# Reading the Surface of Toxin Doc: Worked Mutations in a Nanobody

## The surface and the starting design

The target is toxin Doc, a bacterial protein. The nanobody covers a mostly helical surface on it, where oily side chains sit among polar and charged ones, with a strand and some loop residues at the edges. All structures and outcomes here are computed, not measured: they are plausible predictions from a structural model, and none has been verified.

Target sequence, toxin Doc: MTIYITETQAIFINETLIDMYSPNEQRGVKDTGLLQSAIYRPQQTVAQEDAYPTIFHKATALFESLAKNHAFYNANKRTALACLEMFLLYNEYELKMSEQESSDFTVNVVEQRLSFEEILKIIKENSSQLPSN

Starting nanobody sequence: EVQLVESGGGLVQAGGSLRLSCAASGFTLRLYVLTWYRQAPGKEREWVAAILFGRTTGYADSVKGRFTISRDNSKNTVYLQMNSLKPEDTAVYYCNVFRLSPDDTLLNYWGQGTQVTVSS

Folding the sequences together gives this model.
């Protein structure tokens, strides 16, 4: 059963990141509708089937929308990446990218240099299943 | 029983180094934001450093470049490497770990603290 990120968790992550990196920047949700769109995208169905059938498809949908939608006043890129990491951990995967690799990846997504399928491939190839025992 | 236990504090001369550890038992740290705070005598508790789920770290300006936070999920432990210590770093250091669960419950735990004393 898939564990999804909530709006409250995304807001909490955004506030934590502003505290860490840019505490003088404006906090908060700029557009609630855009935030909700990003948060609920992984759960979308078409003809009563998941639009995003795997954990990695769901992770890609979440990450792409948070990175591009600009739902927060600040820290949108960092929030998208942290939410991606959290979603994968909830669902038994760990993202294995260096800080520089993940930063470059996020910028490429925001600048629309990568298709959904390319983002999916990068996430899948850089994710490791967590040890069960 | 849920516990966080800090260790590694002590007395050190200015310019020296210490490594603080905070080990969790009764729960796993993997999904928690891990932080260090400190409180000097007569002062308010202040944030020192944080590390999120992977490799994203943040530091207070007063310690940036001198302190390094890290996590080892296999040992269920967070570390604070403190280099180039100054008398101003003298404080009780606390680890604090927190997360929001999927049902929006804040889970928040504090250790008991470890004393760091930096002599001039």
């Amino acid at each position: 059963m898939t564990i999804y990120i909530t709006e409250t968790q995304a807001i909490f992550i955004n506030e934590t990141l502003i505290d860490m990196y840019s505490p003088n920047e404006q906090r908060g949700v700029k557009d609630t509708g855009l935030l909700q769109s990003a948060i609920y995208r992984p759960q979308q169905t078409v003809a009563q089937e998941d639009a995003y059938p795997t954990i990695f498809h769901k992770a890609t949908a979440l990450f792409e929308s948070l990175a591009k939608n600009h739902a927060f006043y600040n820290a949108n890129k960092r929030t998208a990446l942290a939410c991606l990491e959290m979603f994968l951990l909830y669902n038994e995967y760990e993202l294995k990218m260096s800080e520089q690799e993940s930063s470059d990846f996020t910028v490429n997504v925001v600048e629309q240099r990568l298709s959904f399928e390319e983002i999916l491939k990068i996430i899948k190839e850089n994710s490791s299943q967590l040890p069960s025992n | 029983e849920v516990q966080l236990v800090e260790s590694g504090g002590g007395l050190v001369q200015a310019g020296g180094s210490l490594r603080l550890s905070c080990a969790a038992s009764g729960f796993t740290l993997r999904l928690y934001v891990l932080t260090w705070y400190r409180q000097a005598p007569g002062k308010e508790r202040e944030w020192v450093a944080a590390i999120l789920f992977g490799r994203t770290t943040g530091y207070a300006d007063s310690v940036k470049g001198r302190f390094t936070i890290s996590r080892d999920n296999s040992k269920n432990t967070v570390y604070l490497q403190m280099n180039s210590l100054k008398p101003e770093d003298t404080a009780v250091y606390y680890c604090n770990v927190f997360r929001l669960s999927p049902d929006d419950t804040l889970l928040n735990y504090w250790g008991q603290g470890t004393q760091v004393t930096v002599s001039s």

Nanobody residues are numbered sequentially along the chain shown. On the target, Phe12, Ile13, Leu17, Met20, Met86 and Leu89 supply much of the oily surface, while Glu85 and Glu99 add negative charge. In the starting design, Arg30 and Leu31 of CDR1 reach Leu89. In CDR2, Leu52 and Phe53 cover oily helix residues and Thr56 touches Tyr21. In CDR3, Phe98, Leu100 and Leu106 surround Phe12, while Asp104 hydrogen-bonds to Thr6 and Thr8.

Each variant below changes the best design so far, which at first is the starting design.

## Thr56Leu

What happens when CDR2 residue Thr56 becomes the larger, oilier leucine?

Prediction: Thr56Leu is predicted to improve binding, and it is carried forward. Thr56 rests on target Tyr21; Leu56 instead meets Leu17 and Ala82, and the binder's Phe53 also gains contact with Ala82. A likely reason is that an oily side chain suits these oily neighbors better than a polar one.

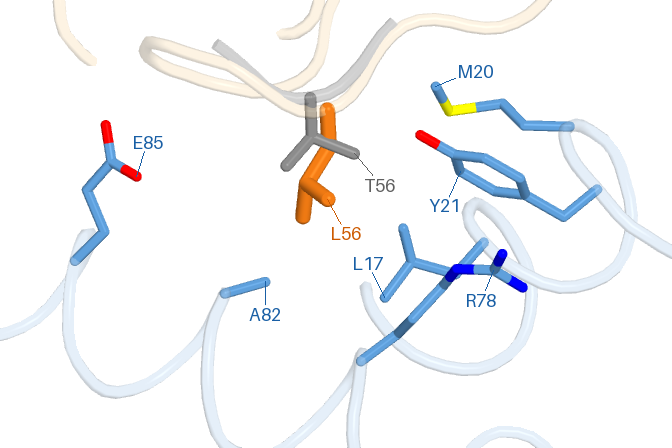
Close-up of Thr56Leu, with the old side chain in gray, the new one in orange and target residues including Leu17, Tyr21 and Ala82 in blue. Each close-up shows one of several predicted models, with close polar atoms joined by dashes; the description keeps to bonds found in a majority of the models.

## Gly58Asp + Asp104Asn

Can CDR2 take an acid at Gly58 while CDR3 exchanges Asp104 for its uncharged relative, asparagine?

Prediction: this pair is far inferior by the score, so the best design so far stands. Gly58 makes only slight contact with target Met20, whereas Asp104 hydrogen-bonds to Thr6 and Gln9 and touches Thr8. The model finds no reliable placement for the variant, so its new contacts cannot be read. Losing the charge at 104 may matter, but so may adding one at 58; the pair does not separate them.

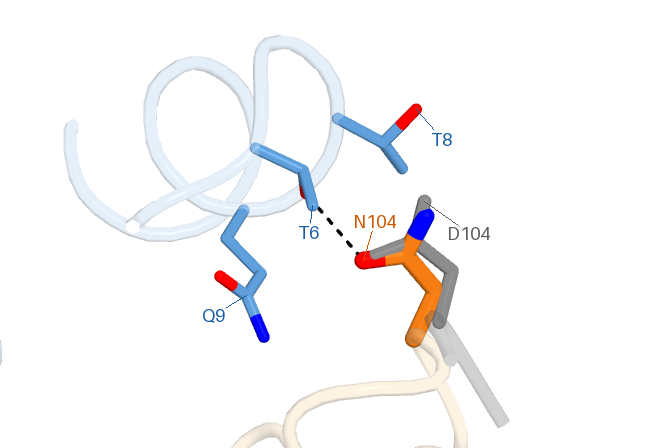
Close-up of Asp104Asn, with target residues Thr6, Thr8 and Gln9.

## Val33His + Phe98Glu

How does the interface respond to histidine at Val33 in CDR1 and glutamate at Phe98 in CDR3?

Prediction: the double variant is predicted to impair binding severely and is set aside. Residue 33 stays against target Thr16 with either side chain. At 98, Phe lies against target Phe12, while Glu keeps only a trace of that contact. Asp104 also loses its hydrogen bond to Thr6. Replacing an aromatic side chain with a charged one beside Phe12 is a plausible cause, though His33 may contribute.

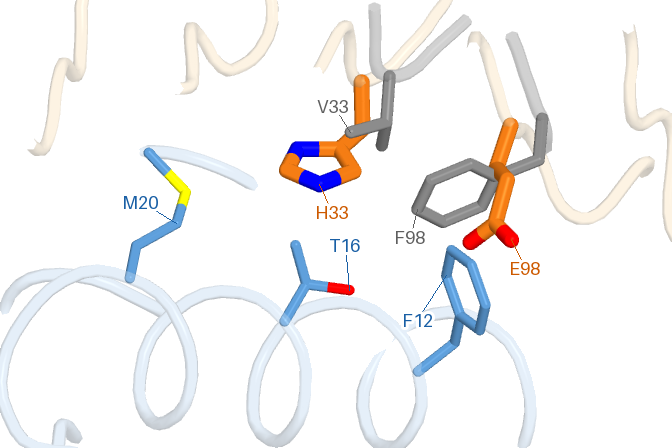
Close-up of Val33His and Phe98Glu, with target residues Phe12, Thr16 and Met20.

## Thr57Lys

Does a long, positively charged side chain suit position 57 in CDR2?

Prediction: there is a predicted gain for Thr57Lys, which joins the best design so far. The residue's backbone hydrogen bond to target Tyr21 is present before and after, and no new contact from the lysine side chain is seen. Nearby, the binder's Arg55 now touches Glu85. That pairing of opposite charges may help, but why Lys57 would promote it is unclear.

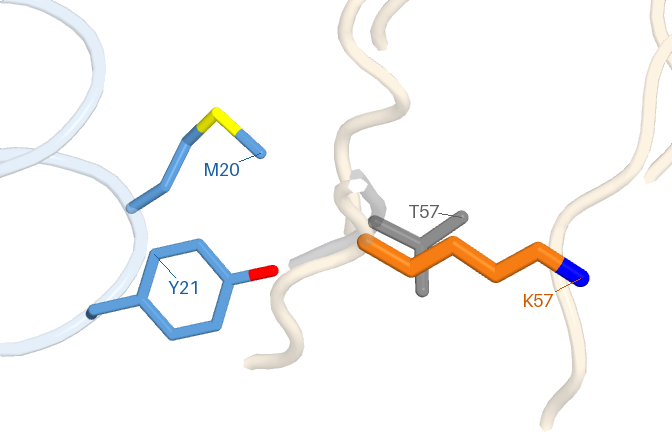
Close-up of Thr57Lys, with target residues Met20 and Tyr21.

## Leu31Trp + Leu100Tyr

Can two leucines, one in CDR1 and one in CDR3, give way to larger aromatic residues?

Prediction: Leu31Trp + Leu100Tyr is predicted to destabilize the complex strongly, and the best design so far is kept. Leu31 sits on target Leu89 and Tyr90; Leu100 touches Thr8, Gln9 and Phe12, with a backbone hydrogen bond to Gln9. The variant's pose is too uncertain to show what replaces these contacts. Extra bulk may fit poorly, but the two positions cannot be judged separately.

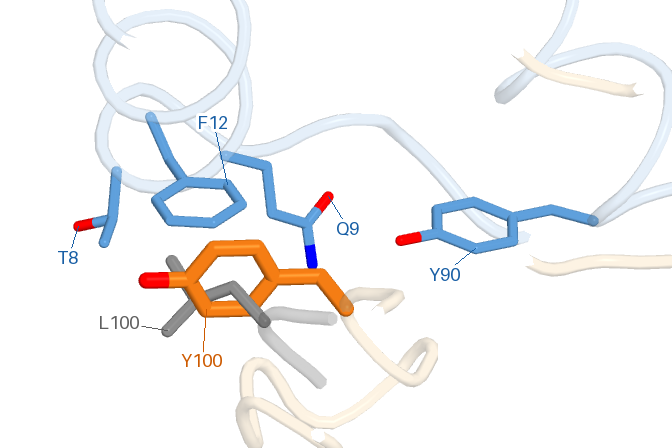
Close-up of Leu100Tyr, with target residues Thr8, Gln9, Phe12 and Tyr90.

## Leu56Ile + Pro102Val

What if Leu56 in CDR2 changes to its isomer, isoleucine, while Pro102 in CDR3 becomes valine?

Prediction: the pair is inferior by the score, a plain loss, and is not adopted. Both Leu56 and Ile56 contact target Leu81 and Ala82. Pro102 lightly touches Thr6, Gln9 and Tyr90, while Val102 settles against Thr6. The contacts do not explain the loss well, and neither mutation can be singled out.

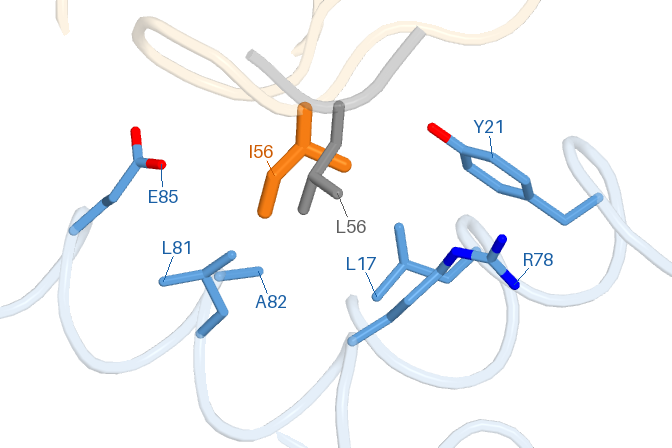
Close-up of Leu56Ile, with target residues including Leu17, Leu81 and Ala82.

## Ile51Leu

Does exchanging one oily residue for another matter at position 51 in CDR2?

Prediction: Ile51Leu leaves predicted binding essentially unchanged, and the best design so far remains in place. Neither side chain makes a lasting contact with the target. With similar size and oiliness and no direct role at the interface, a neutral result is unsurprising.

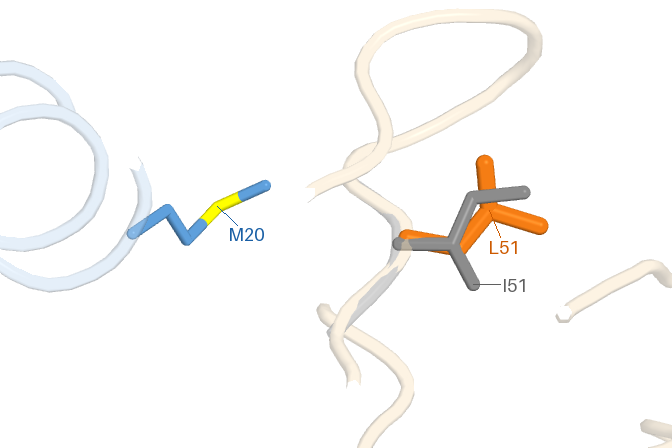
Close-up of Ile51Leu, with target residue Met20.

## Asp104Tyr

Could a large aromatic residue replace the small acid at 104 in CDR3?

Prediction: a large predicted loss follows from Asp104Tyr, and the variant is dropped. Residue 104 still touches target Thr8, but elsewhere the binder's Leu52 loses Ile13 and Phe98 loses Thr16. Tyrosine is much bulkier than aspartate and lacks its charge; either difference could disturb the fit.

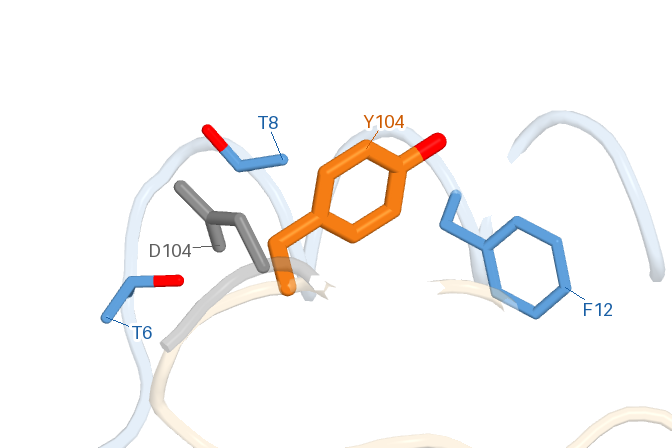
Close-up of Asp104Tyr, with target residues Thr6, Thr8 and Phe12.

## Arg30His + Phe53Gly

What follows from a shorter side chain at Arg30 in CDR1 and almost none at Phe53 in CDR2?

Prediction: this variant is predicted to impair binding by a wide margin, so nothing is carried forward. Arg30 lies on target Leu89 and Leu130, and Phe53 covers Ile13, Ala82, Glu85, Met86 and Leu89. No dependable pose emerges for the pair. Both mutations remove side-chain bulk, which may weaken the packing, but their shares are unknown.

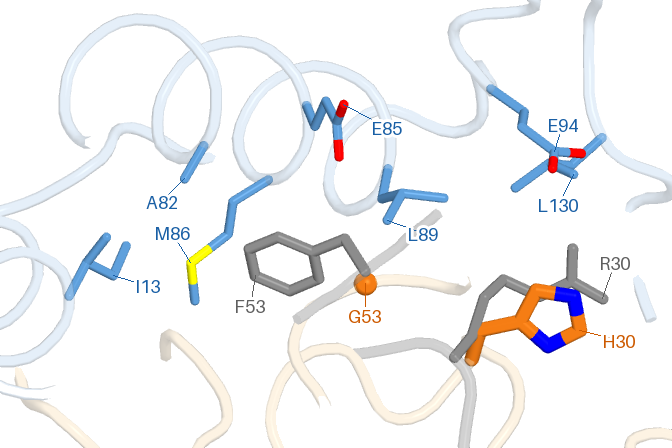
Close-up of Arg30His and Phe53Gly, with target residues including Ile13, Met86, Leu89 and Leu130.

## Gly54Ser + Thr105Glu

Can CDR2 use a small hydroxyl group at 54 while CDR3 takes on an acid at 105?

Prediction: Gly54Ser + Thr105Glu is predicted to stabilize the complex, and both mutations are retained. Gly54 has a backbone hydrogen bond to target Glu85; Ser54 hydrogen-bonds to the same residue. Position 105 has no lasting target contact before or after. Arg55 also gains contact with Glu99, and Pro102 gains a backbone hydrogen bond to Gln9. Serine's polar side chain plausibly suits Glu85, but the gain belongs to the pair.

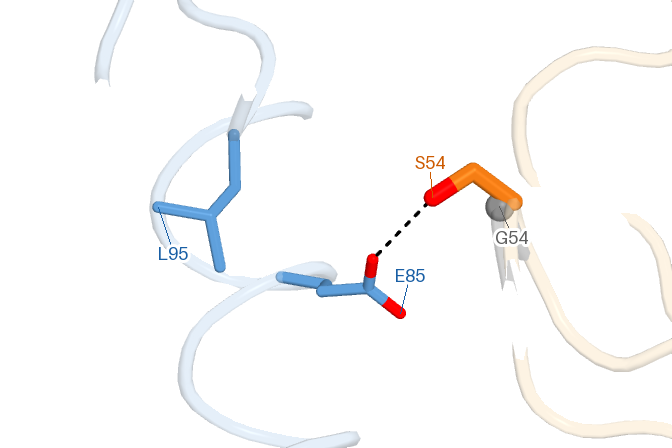
Close-up of Gly54Ser, with target residues Glu85 and Leu95.

## Leu106Arg

Will CDR3 position 106 accept a long, charged side chain in place of leucine?

Prediction: Leu106Arg is far inferior by the score, leaving the best design so far unchanged. Leu106 rests against target Phe12; Arg106 has no steady partner on the target. Arg55 also loses Glu99. A charged side chain is probably a poor substitute for an oily one beside Phe12.

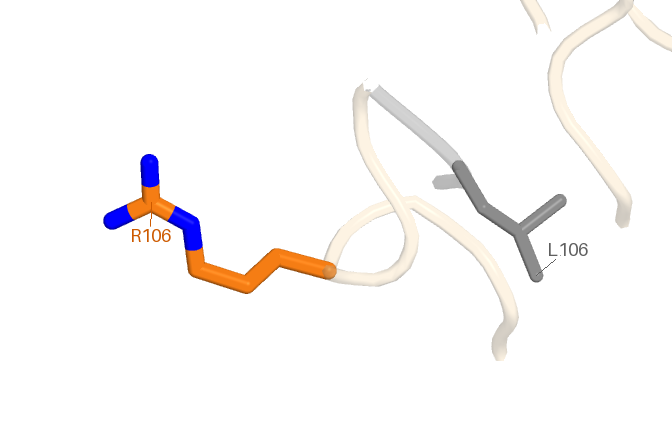
Close-up of Leu106Arg, with the old binder laid onto the new pose and no target residue close enough to be drawn.

## Phe53Gly + Gly58Ala

Can a small addition at Gly58 accompany the removal of the aromatic ring at Phe53, both in CDR2?

Prediction: the pair is predicted to weaken binding greatly and is rejected. Phe53's broad contact with Ile13, Ala82, Glu85, Met86 and Leu89 shrinks to a slight touch on Glu85. Ala58 gains contact with Met20 and Tyr21. Lost oily coverage at 53 may outweigh that gain, although the mutations are not tested apart.

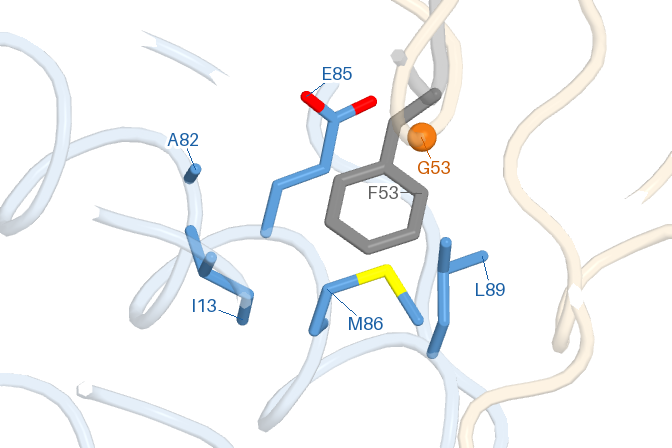
Close-up of Phe53Gly, with target residues Ile13, Ala82, Glu85, Met86 and Leu89.

## Leu31Asp

How does position 31 in CDR1 respond when leucine becomes an acid?

Prediction: Leu31Asp brings a large predicted loss, and Leu31 is kept. The leucine sits firmly on target Leu89 and Tyr90, while aspartate only grazes them. A negative charge is likely ill suited to replace oily contact with Leu89.

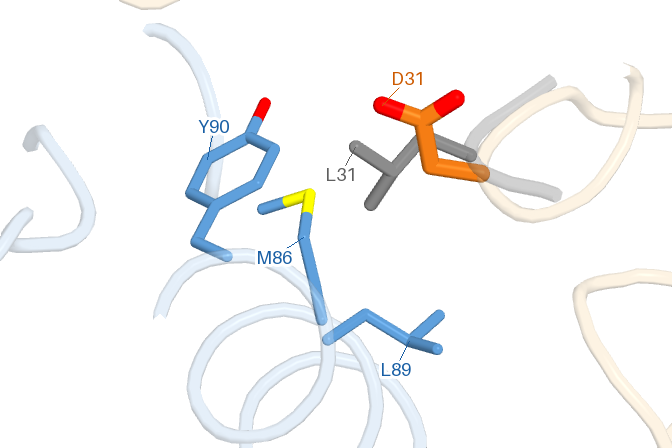
Close-up of Leu31Asp, with target residues Met86, Leu89 and Tyr90.

## Phe53Asp + Tyr59Phe

What if Phe53 becomes a charged aspartate while Tyr59, also in CDR2, loses its hydroxyl group?

Prediction: this double variant is predicted to destabilize the complex markedly and goes no further. Phe53 has its wide contact with the Ile13, Met86 and Leu89 region; Tyr59 merely brushes Met20. The variant's placement is unreliable. An acid among oily residues and near Glu85 is a reasonable suspect, but Tyr59Phe remains a confounder.

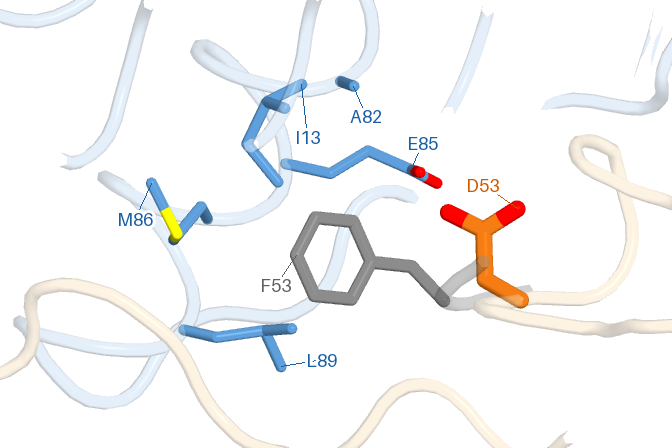
Close-up of Phe53Asp, with the variant laid onto the earlier design's pose and target residues including Ile13, Glu85 and Leu89.

## Phe53Gly + Ser101Thr

Does glycine at 53 in CDR2 fare differently when Ser101 in CDR3 becomes threonine?

Prediction: the combination is superior by the score and becomes the best design so far. Gly53 retains only a faint contact with Glu85, and residue 101 gives up its backbone hydrogen bond to Gln9. Meanwhile, Leu31 gains Met86, Leu52 gains Thr16 and Leu56 gains Arg78. These shifts may compensate for the losses, but the contacts do not fully explain the gain or divide the credit.

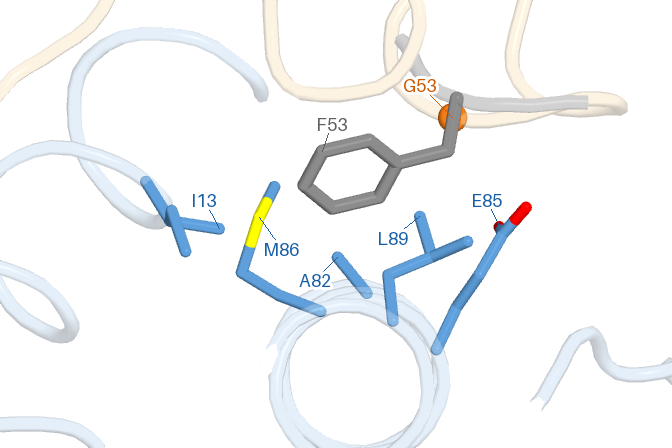
Close-up of Phe53Gly, with target residues Ile13, Ala82, Glu85, Met86 and Leu89.

## Leu56Phe + Leu100Phe

Can phenylalanine replace leucine at both 56 in CDR2 and 100 in CDR3?

Prediction: the pair is predicted to impair binding strongly and is not carried forward. Phe56 keeps Leu56's contacts with Leu17, Tyr21, Arg78 and Ala82 and adds Leu81. Phe100 still touches Thr8, Gln9 and Phe12 but loses the backbone hydrogen bond to Gln9. Leu31 also loses Met86. Larger rings may upset the surrounding fit, though the responsible position is unresolved.

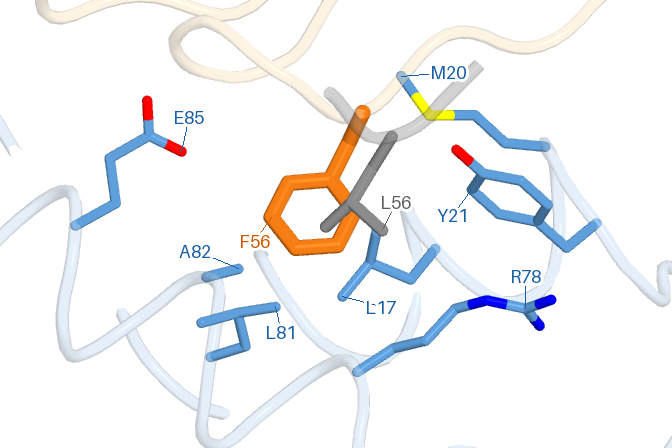
Close-up of Leu56Phe, with target residues including Leu17, Tyr21, Arg78 and Leu81.

## The best design overall

The best design overall carries Phe53Gly, Gly54Ser, Thr56Leu, Thr57Lys, Ser101Thr and Thr105Glu. It is predicted to be far superior to the starting design. In its modelled interface, Arg55 forms a salt bridge with target Glu85 and hydrogen-bonds to the backbone of Leu95 and Met97.

Final nanobody sequence: EVQLVESGGGLVQAGGSLRLSCAASGFTLRLYVLTWYRQAPGKEREWVAAILGSRLKGYADSVKGRFTISRDNSKNTVYLQMNSLKPEDTAVYYCNVFRLTPDDELLNYWGQGTQVTVSS

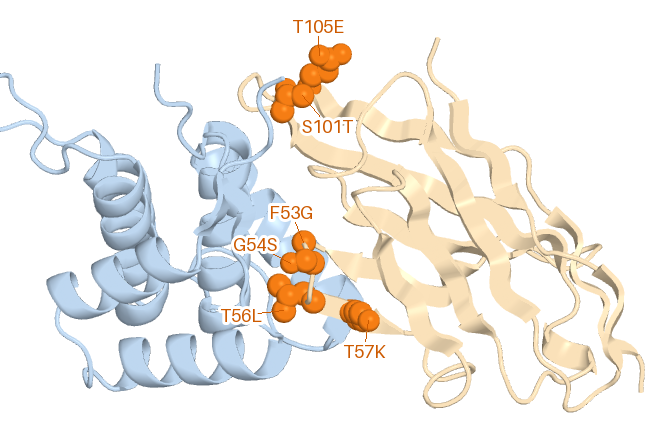
The whole final complex, with the target in pale blue, the binder in pale orange and the side chains that differ from the start as orange spheres.

## What this target wants from a binder

The predictions favor oily side chains where the binder meets the target's oily helices. Leucine is the best-supported choice at 31 and 106, where single mutations to charged residues bring large losses. Leucine at 56 is better than threonine; isoleucine and phenylalanine there appear only in losing pairs, so their own effects remain uncertain. Phe98 and Leu100 also cover Phe12, but their replacements were tested only alongside other mutations.

Polar and charged groups have their place too. Aspartate at 104 is favored over tyrosine, with the asparagine result less clear. Lysine at 57 is predicted to help, and serine at 54 is promising beside Glu85, though it arrived with Thr105Glu. Arg55 appears well placed to pair with that same acid.

Position 53 calls for caution: glycine loses in two pairs but wins with Ser101Thr, so a large side chain is not strictly required. What the predictions advise against is charge at 31 or 106, and unnecessary bulk at 104.